Side chain swaps in a minibinder for a Streptomyces ANTAR protein

The target was an ANTAR domain-containing protein from Streptomyces.

Target sequence: MGDAGSPHAELEQLRRAMETRSVIDQAHGVLMAAYRCTPPTAWELLVTVSQHTNVKLHKVASALVMSTQGEPLPEPLSSALRNALRSAALPPPKAAPRRDASPRDGAP

Starting minibinder sequence: STRSERNFLIANFIVRNFRDLRHSPAFLRWARSKGRMVRAAARDDGDRRLLRRAEEALRLLARA

Structure prediction before any mutation:
């Protein structure tokens, strides 16, 4: 059953890869805005949180994006992020997004 | 905390996230560099566990 090579399976794999990249890009931007850091520093923060929690990068990114929408960043991600910020000598976030400030739904 | 622990986290991150990030040239470039560095450090230190993980990471990256 070589379903992995079918055109339908290939399209699904590509679509999922695009969605994964999108959420990581969103989280990357969130970190740059919240902590006024450079793109390489924001990348390092994401990677560090993922490394120390053993949570896949796209799941860390998804949780971070959701945390701007009123969902608290869950443990252990919250503590790992705080530790990563401290190690990078970055200040705490300047301002949280407005409560109920939902992003445009799935704006590709 | 220790250099050996940090290196294992790097190698482990590459292996665990490879499937999601294998299409990103930036990830591949970064991971190949880090993976080679970690493998070299593992060889220098005689750290067989770390060496196995680093070689696993590099094996995946070679297929990308």
């Amino acid at each position: 059953m070589g379903d992995a090579g079918s055109p339908h399976a290939e399209l699904e794999q590509l679509r999922r890869a695009m969605e994964t990249r999108s959420v990581i890009d969103q989280a990357h931007g969130v970190l740059m805005a919240a902590y006024r850091c450079t793109p390489p520093t924001a990348w390092e923060l994401l990677v560090t949180v993922s490394q120390h929690t053993n949570v896949k990068l796209h799941k860390v990114a998804s949780a971070l994006v959701m945390s701007t929408q009123g969902e608290p960043l869950p443990e252990p991600l919250s503590s790992a992020l705080r530790n990563a910020l401290r190690s990078a000598a970055l200040p705490p976030p300047k301002a949280a997004p407005r409560r109920d400030a939902s992003p445009r739904d799935g704006a590709p | 905390s220790t250099r050996s622990e940090r290196n294992f986290l790097i190698a482990n991150f590459i292996v665990r996230n490879f499937r999601d990030l294998r299409h990103s040239p930036a990830f591949l470039r970064w991971a190949r560099s880090k993976g080679r560095m970690v493998r070299a450090a593992a060889r220098d230190d005689g750290d067989r566990r770390l060496l196995r993980r680093a070689e696993e990471a590099l094996r995946l990256l070679a297929r990308a």

Nothing here was measured, and every structure and effect on binding is a prediction.

The first mutant, Asp20Ser, was predicted to weaken binding greatly. Asp20, on the binder's first helix, had formed a salt bridge with target Lys56. Serine is shorter and uncharged, so it cannot replace that pairing, and the mutant could not be placed reliably on the target. The loss of the charge pair was the likely cause. The starting design remained the running best.

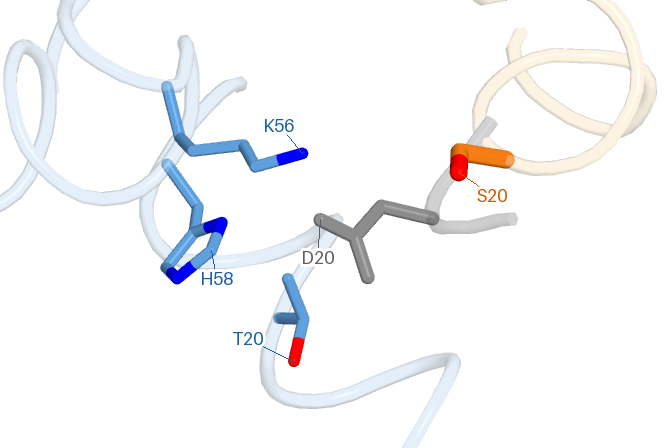
Asp20Ser beside target Thr20, Lys56 and His58, with the old side chain in gray, the new one in orange and target residues in blue. In every panel, a dashed line is a polar contact in that particular model; the discussion ignores those that don't recur across predictions.

For Ile10Leu, predicted binding to the target was lower. Ile10, also on the first helix, had only grazed target Gln51, yet with leucine there the binder's placement became uncertain. The two side chains are the same size and differ only in where they branch, and so faint a contact did not explain the loss. The swap was dropped.

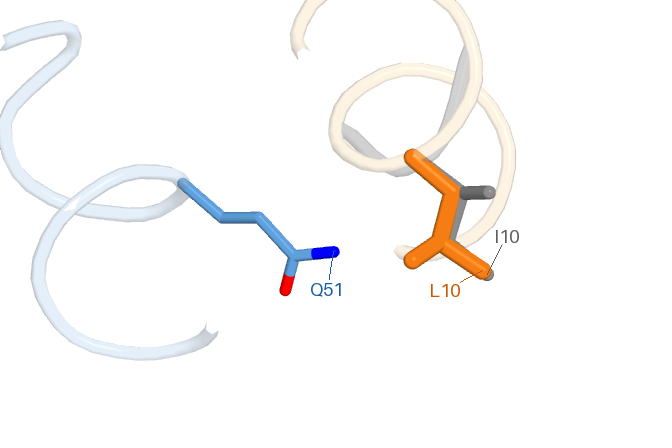
Ile10Leu laid onto the earlier design's pose, next to target Gln51.

With Ile10Arg in place, the binder was expected to bind the target more readily. Arginine brushed target Gln51 just as lightly as isoleucine had, so no new contact accounted for the gain. A charged, helix-friendly side chain may simply have suited this spot at the edge of the interface. This mutant became the running best.

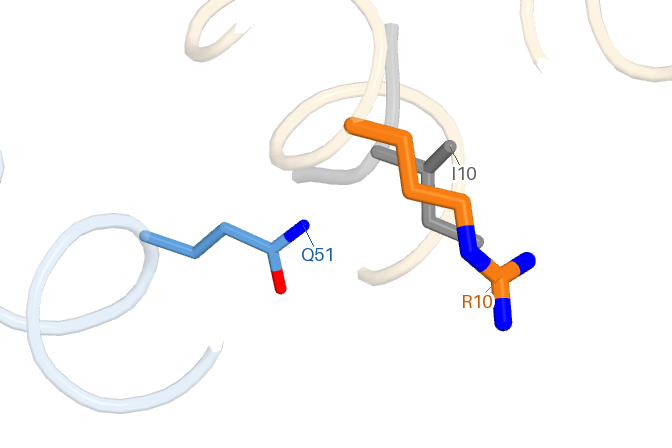
Ile10Arg shown with target Gln51.

Relative to the running best, Leu9Arg was predicted to bind far worse. Leu9, on the first helix, had rested against target Gln51 and His52, and the arginine mutant had no dependable bound arrangement. Even polar residues offer surfaces that a leucine can cover, and a long, charged side chain was probably a poor fit against these. Leu9 stayed.

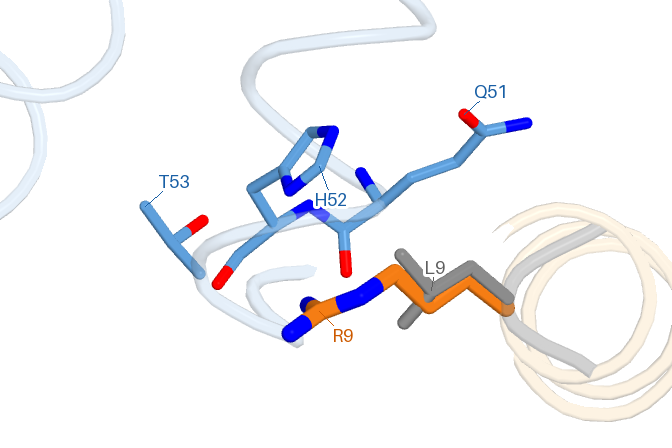
Leu9Arg overlaid on the earlier design's pose, with target Gln51, His52 and Thr53.

The prediction for Arg19Met was that it weakened binding. Arg19, on the binder's first helix, had sat close to the target's Arg16, and methionine made no lasting contact with the target. Removing a positive charge from beside another would ordinarily relieve repulsion, so the contacts left this result unexplained. Arginine was kept.

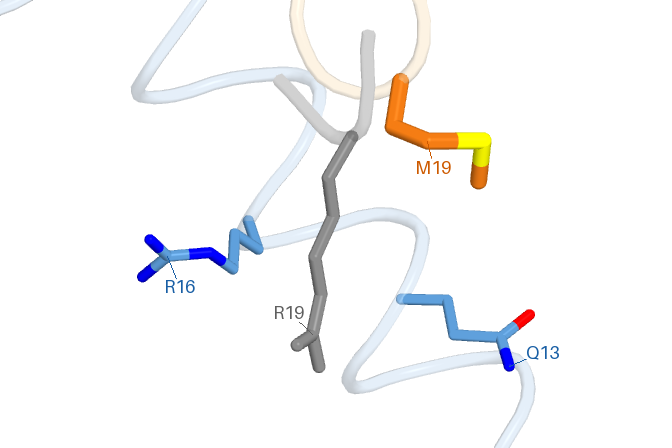
Arg19Met shown with the target's Gln13 and Arg16.

For Arg10Ala, computed binding held about steady. Alanine, like arginine, only skimmed target Gln51. That suggested the earlier gain at this position had needed neither arginine's charge nor its reach. Both residues sit comfortably in helices, but so does leucine, which had fared worse, so helix preference could not be the whole story. The running best kept Arg10.

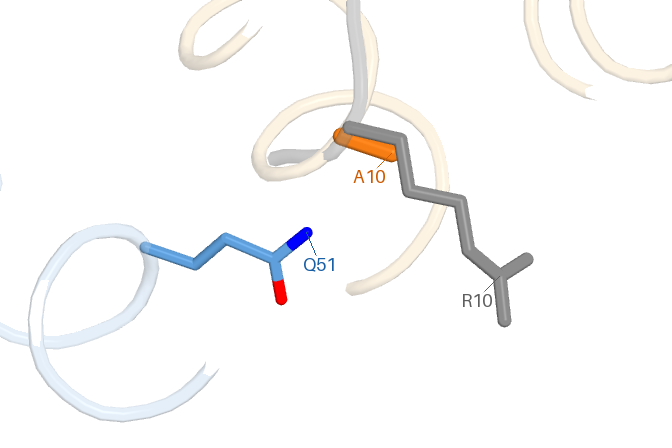
Arg10Ala next to target Gln51.

Once Ser24Asp was added, the modelled binder bound the target far more readily. Position 24 lay in the loop after the first helix, where serine and aspartate alike made only glancing contact with target Arg21. Elsewhere, binder Phe27 now settled against target Trp43. A negative charge near the arginine may have helped, or aspartate may have steadied the loop so that the second helix brought the aromatic rings together. The swap joined Arg10 in the running best.

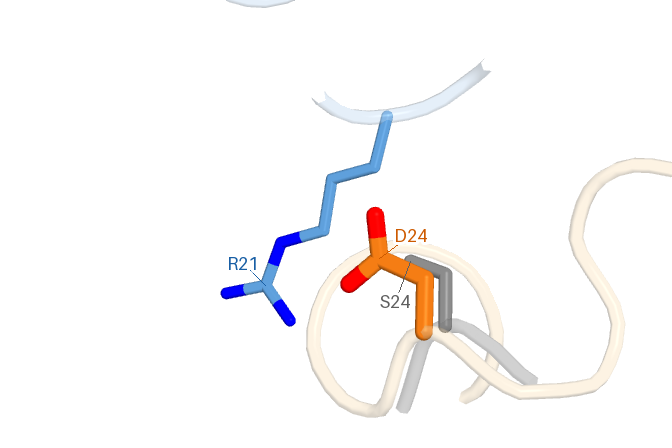
Ser24Asp beside target Arg21.

Compared with that new running best, Phe13Leu was expected to bind much worse. Phe13, on the first helix, had nestled among target Val47, Ser50, Gln51 and Leu57. With leucine, no convincing bound position emerged. Leucine is still hydrophobic, but it is smaller and lacks the flat ring, so it probably could not fill the same space. The swap was discarded.

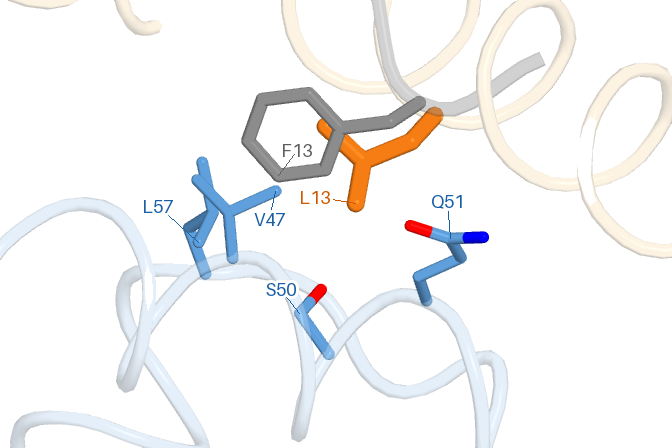
Phe13Leu among target Val47, Ser50, Gln51 and Leu57.

Leu50Thr was predicted to strengthen binding. The position was on the binder's third helix, and neither leucine nor threonine kept up any contact with the target, so the interface offered no explanation. The smaller, more polar residue may have acted indirectly through the binder's own fold. Thr50 was carried forward with Arg10 and Asp24.

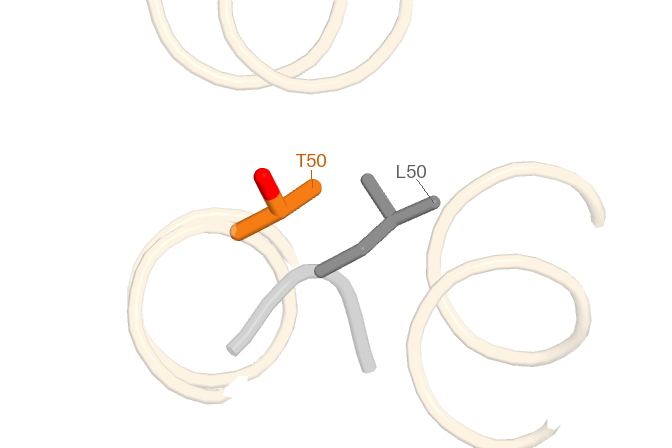
Leu50Thr, with no target residue near enough to be drawn.

For Phe13Tyr, modelled binding was far lower. Tyrosine still lay against target Val47, Ser50 and Gln51 and added a hydrogen bond to Ser50, but it no longer packed against Leu57. Other contacts shifted too. Binder Arg10 gained a salt bridge with target Glu44, binder Leu21 met target Leu57, and binder Asp24 came near the like charge of target Asp25. Meanwhile, binder Leu9 lost its packing against target Gln51 and His52, and binder Asn12 lost its hydrogen bond to target Asn54. Making room for one hydroxyl seemed to have unsettled much of the interface, and Phe13 stayed.

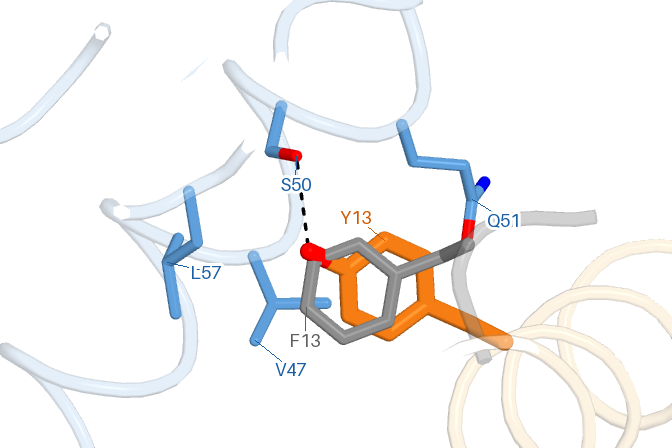
Phe13Tyr with target Val47, Ser50, Gln51 and Leu57.

Carrying Arg16Tyr, the binder was predicted to bind the target less readily. Its Arg16, on the first helix, had lain along target Asn54 and hydrogen bonded to both that residue's side chain and its backbone. Tyrosine packed against target Asn54 and Lys56 and bonded to Lys56 through its own backbone, but the bonds from this position to Asn54 vanished, as did binder Leu9's contact with target His52. The new contacts apparently did not repay those losses, and the swap was left out.

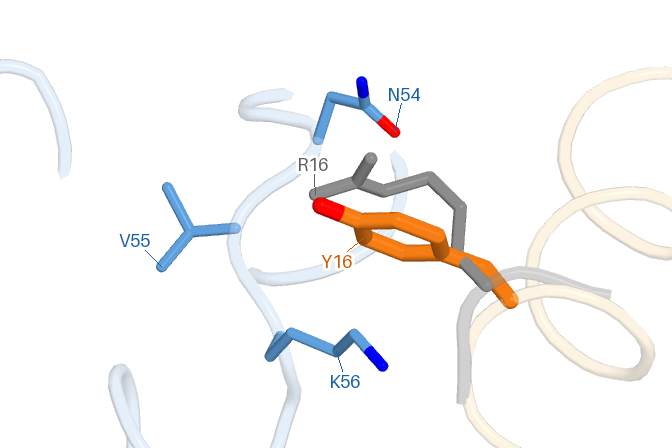
Arg16Tyr beside target Asn54, Val55 and Lys56.

Against the running best, Phe13Trp was computed to bind far worse. Tryptophan kept the packing against target Val47, Ser50, Gln51 and Leu57 and added a hydrogen bond to Ser50, while binder Leu9 lost its hold on target Gln51. That modest change hardly explained so large a drop, though the bulkier ring may have crowded the site. Together with the leucine and tyrosine mutants, it suggested a space closely matched to phenylalanine, which was retained.

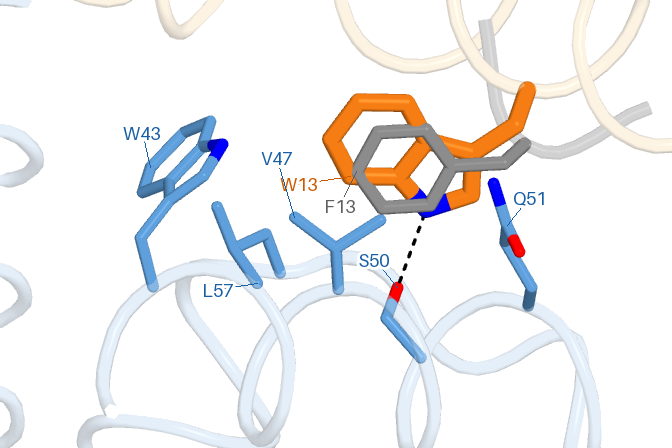
Phe13Trp among target Trp43, Val47, Ser50, Gln51 and Leu57.

Arg16Trp was expected to weaken binding sharply. Tryptophan leaned on target Lys56 and kept none of arginine's contacts with target Asn54. Binder Asn12 also lost its hydrogen bond to Asn54, and binder Leu9 came away from target His52. Tyrosine had at least stayed against Asn54 and had cost less, which pointed to that target residue as an important anchor. The running best was unchanged.

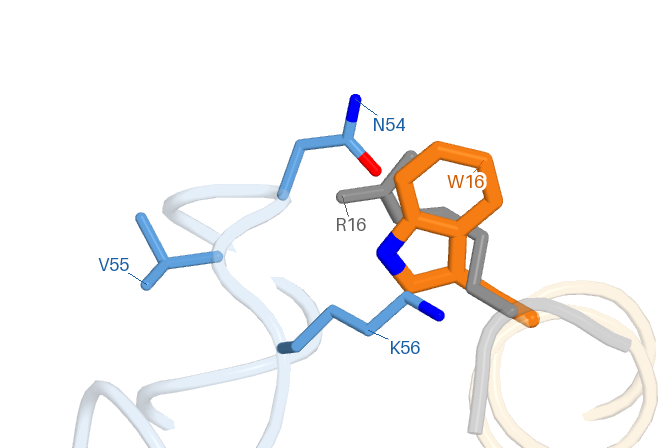
Arg16Trp next to target Asn54, Val55 and Lys56.

For Asp20Tyr, predicted binding was much lower. In the running best, Asp20 made both its salt bridge with target Lys56 and a hydrogen bond to target His58, whereas the tyrosine mutant had no well-defined position on the target. A small neutral residue and a large one had now both fared badly here, implying that the site favored a compact, negatively charged group. Aspartate stayed.

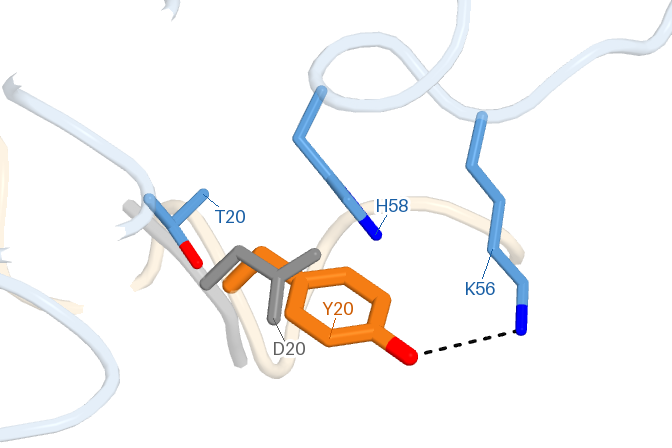
Asp20Tyr with target Thr20, Lys56 and His58.

With Leu21Lys, the binder was expected to engage the target far less readily. Leu21, at the end of the first helix, had lightly touched target Thr20, Ile24 and Leu57, and lysine left the arrangement of the complex in doubt. Light as those contacts were, their surroundings were largely nonpolar, and putting a charge there was probably costly. The swap was not kept.

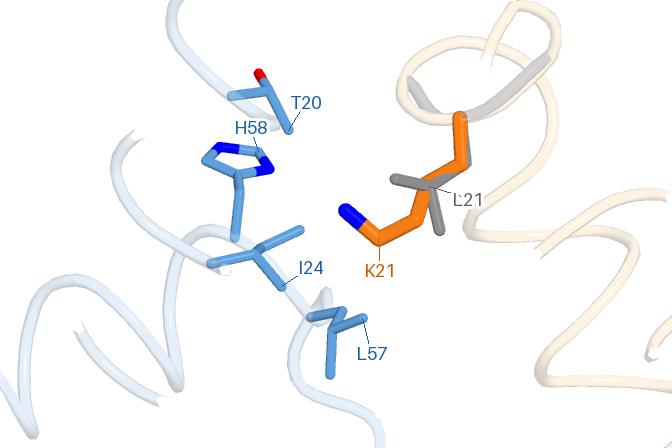
Leu21Lys superimposed on the earlier design's pose, with target Thr20, Ile24, Leu57 and His58.

Relative to the running best, Trp30Val was predicted to bind much worse. Trp30, on the second helix, had pressed against target Trp43 and Val47, while valine made no consistent contact with the target. The short side chain presumably could not span the gap that the broad indole ring had filled. Trp30 remained.

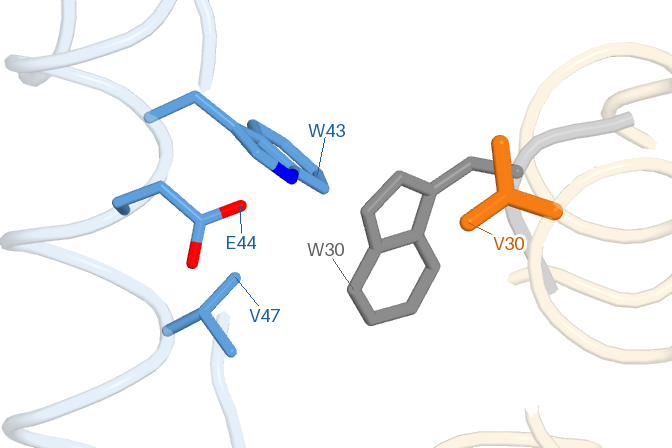
Trp30Val beside target Trp43, Glu44 and Val47.

The best design overall combined Ile10Arg, Ser24Asp and Leu50Thr. It was predicted to bind far better than the starting design, and its interface was modelled with confidence.

Final sequence: STRSERNFLRANFIVRNFRDLRHDPAFLRWARSKGRMVRAAARDDGDRRTLRRAEEALRLLARA

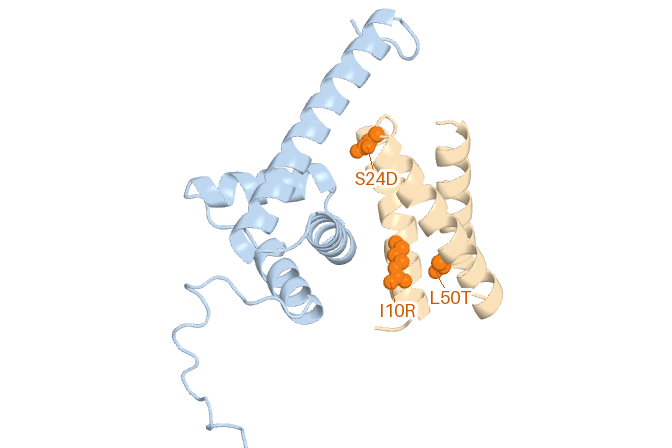
The whole final complex, with the target in pale blue, the binder in pale orange and the side chains that differ from the start as orange spheres.

Taken together, the predictions favored a binder with closely fitted nonpolar side chains at the heart of its interface. Position 13 called for phenylalanine against target Val47, Ser50, Gln51 and Leu57, with Leu9 nearby covering target Gln51 and His52. From the second helix, the large ring of Trp30 lay against target Trp43 and Val47, joined at Trp43 by binder Phe27.

The favored polar contacts came from binder Arg16, hydrogen bonding to target Asn54, and binder Asp20, pairing with target Lys56 and His58. In the final model, binder Asn12 also bonded to target Asn54, binder Asn17 to the backbone of target Leu57 and binder Arg22 to target Gln13, while binder His23 rested on target Ala17, though no swap tested those positions. The gains came from positions with little or no target contact, where the predictions preferred aspartate at 24, arginine or alanine at 10 and threonine at 50.

The predictions argued against placing a positive charge at binder position 9 or 21, removing the charge at 19 or 20, using leucine at 10, putting an aromatic ring at 16 or shrinking Trp30. They also disfavored every replacement tried for Phe13, even those that offered the target an extra hydrogen bond.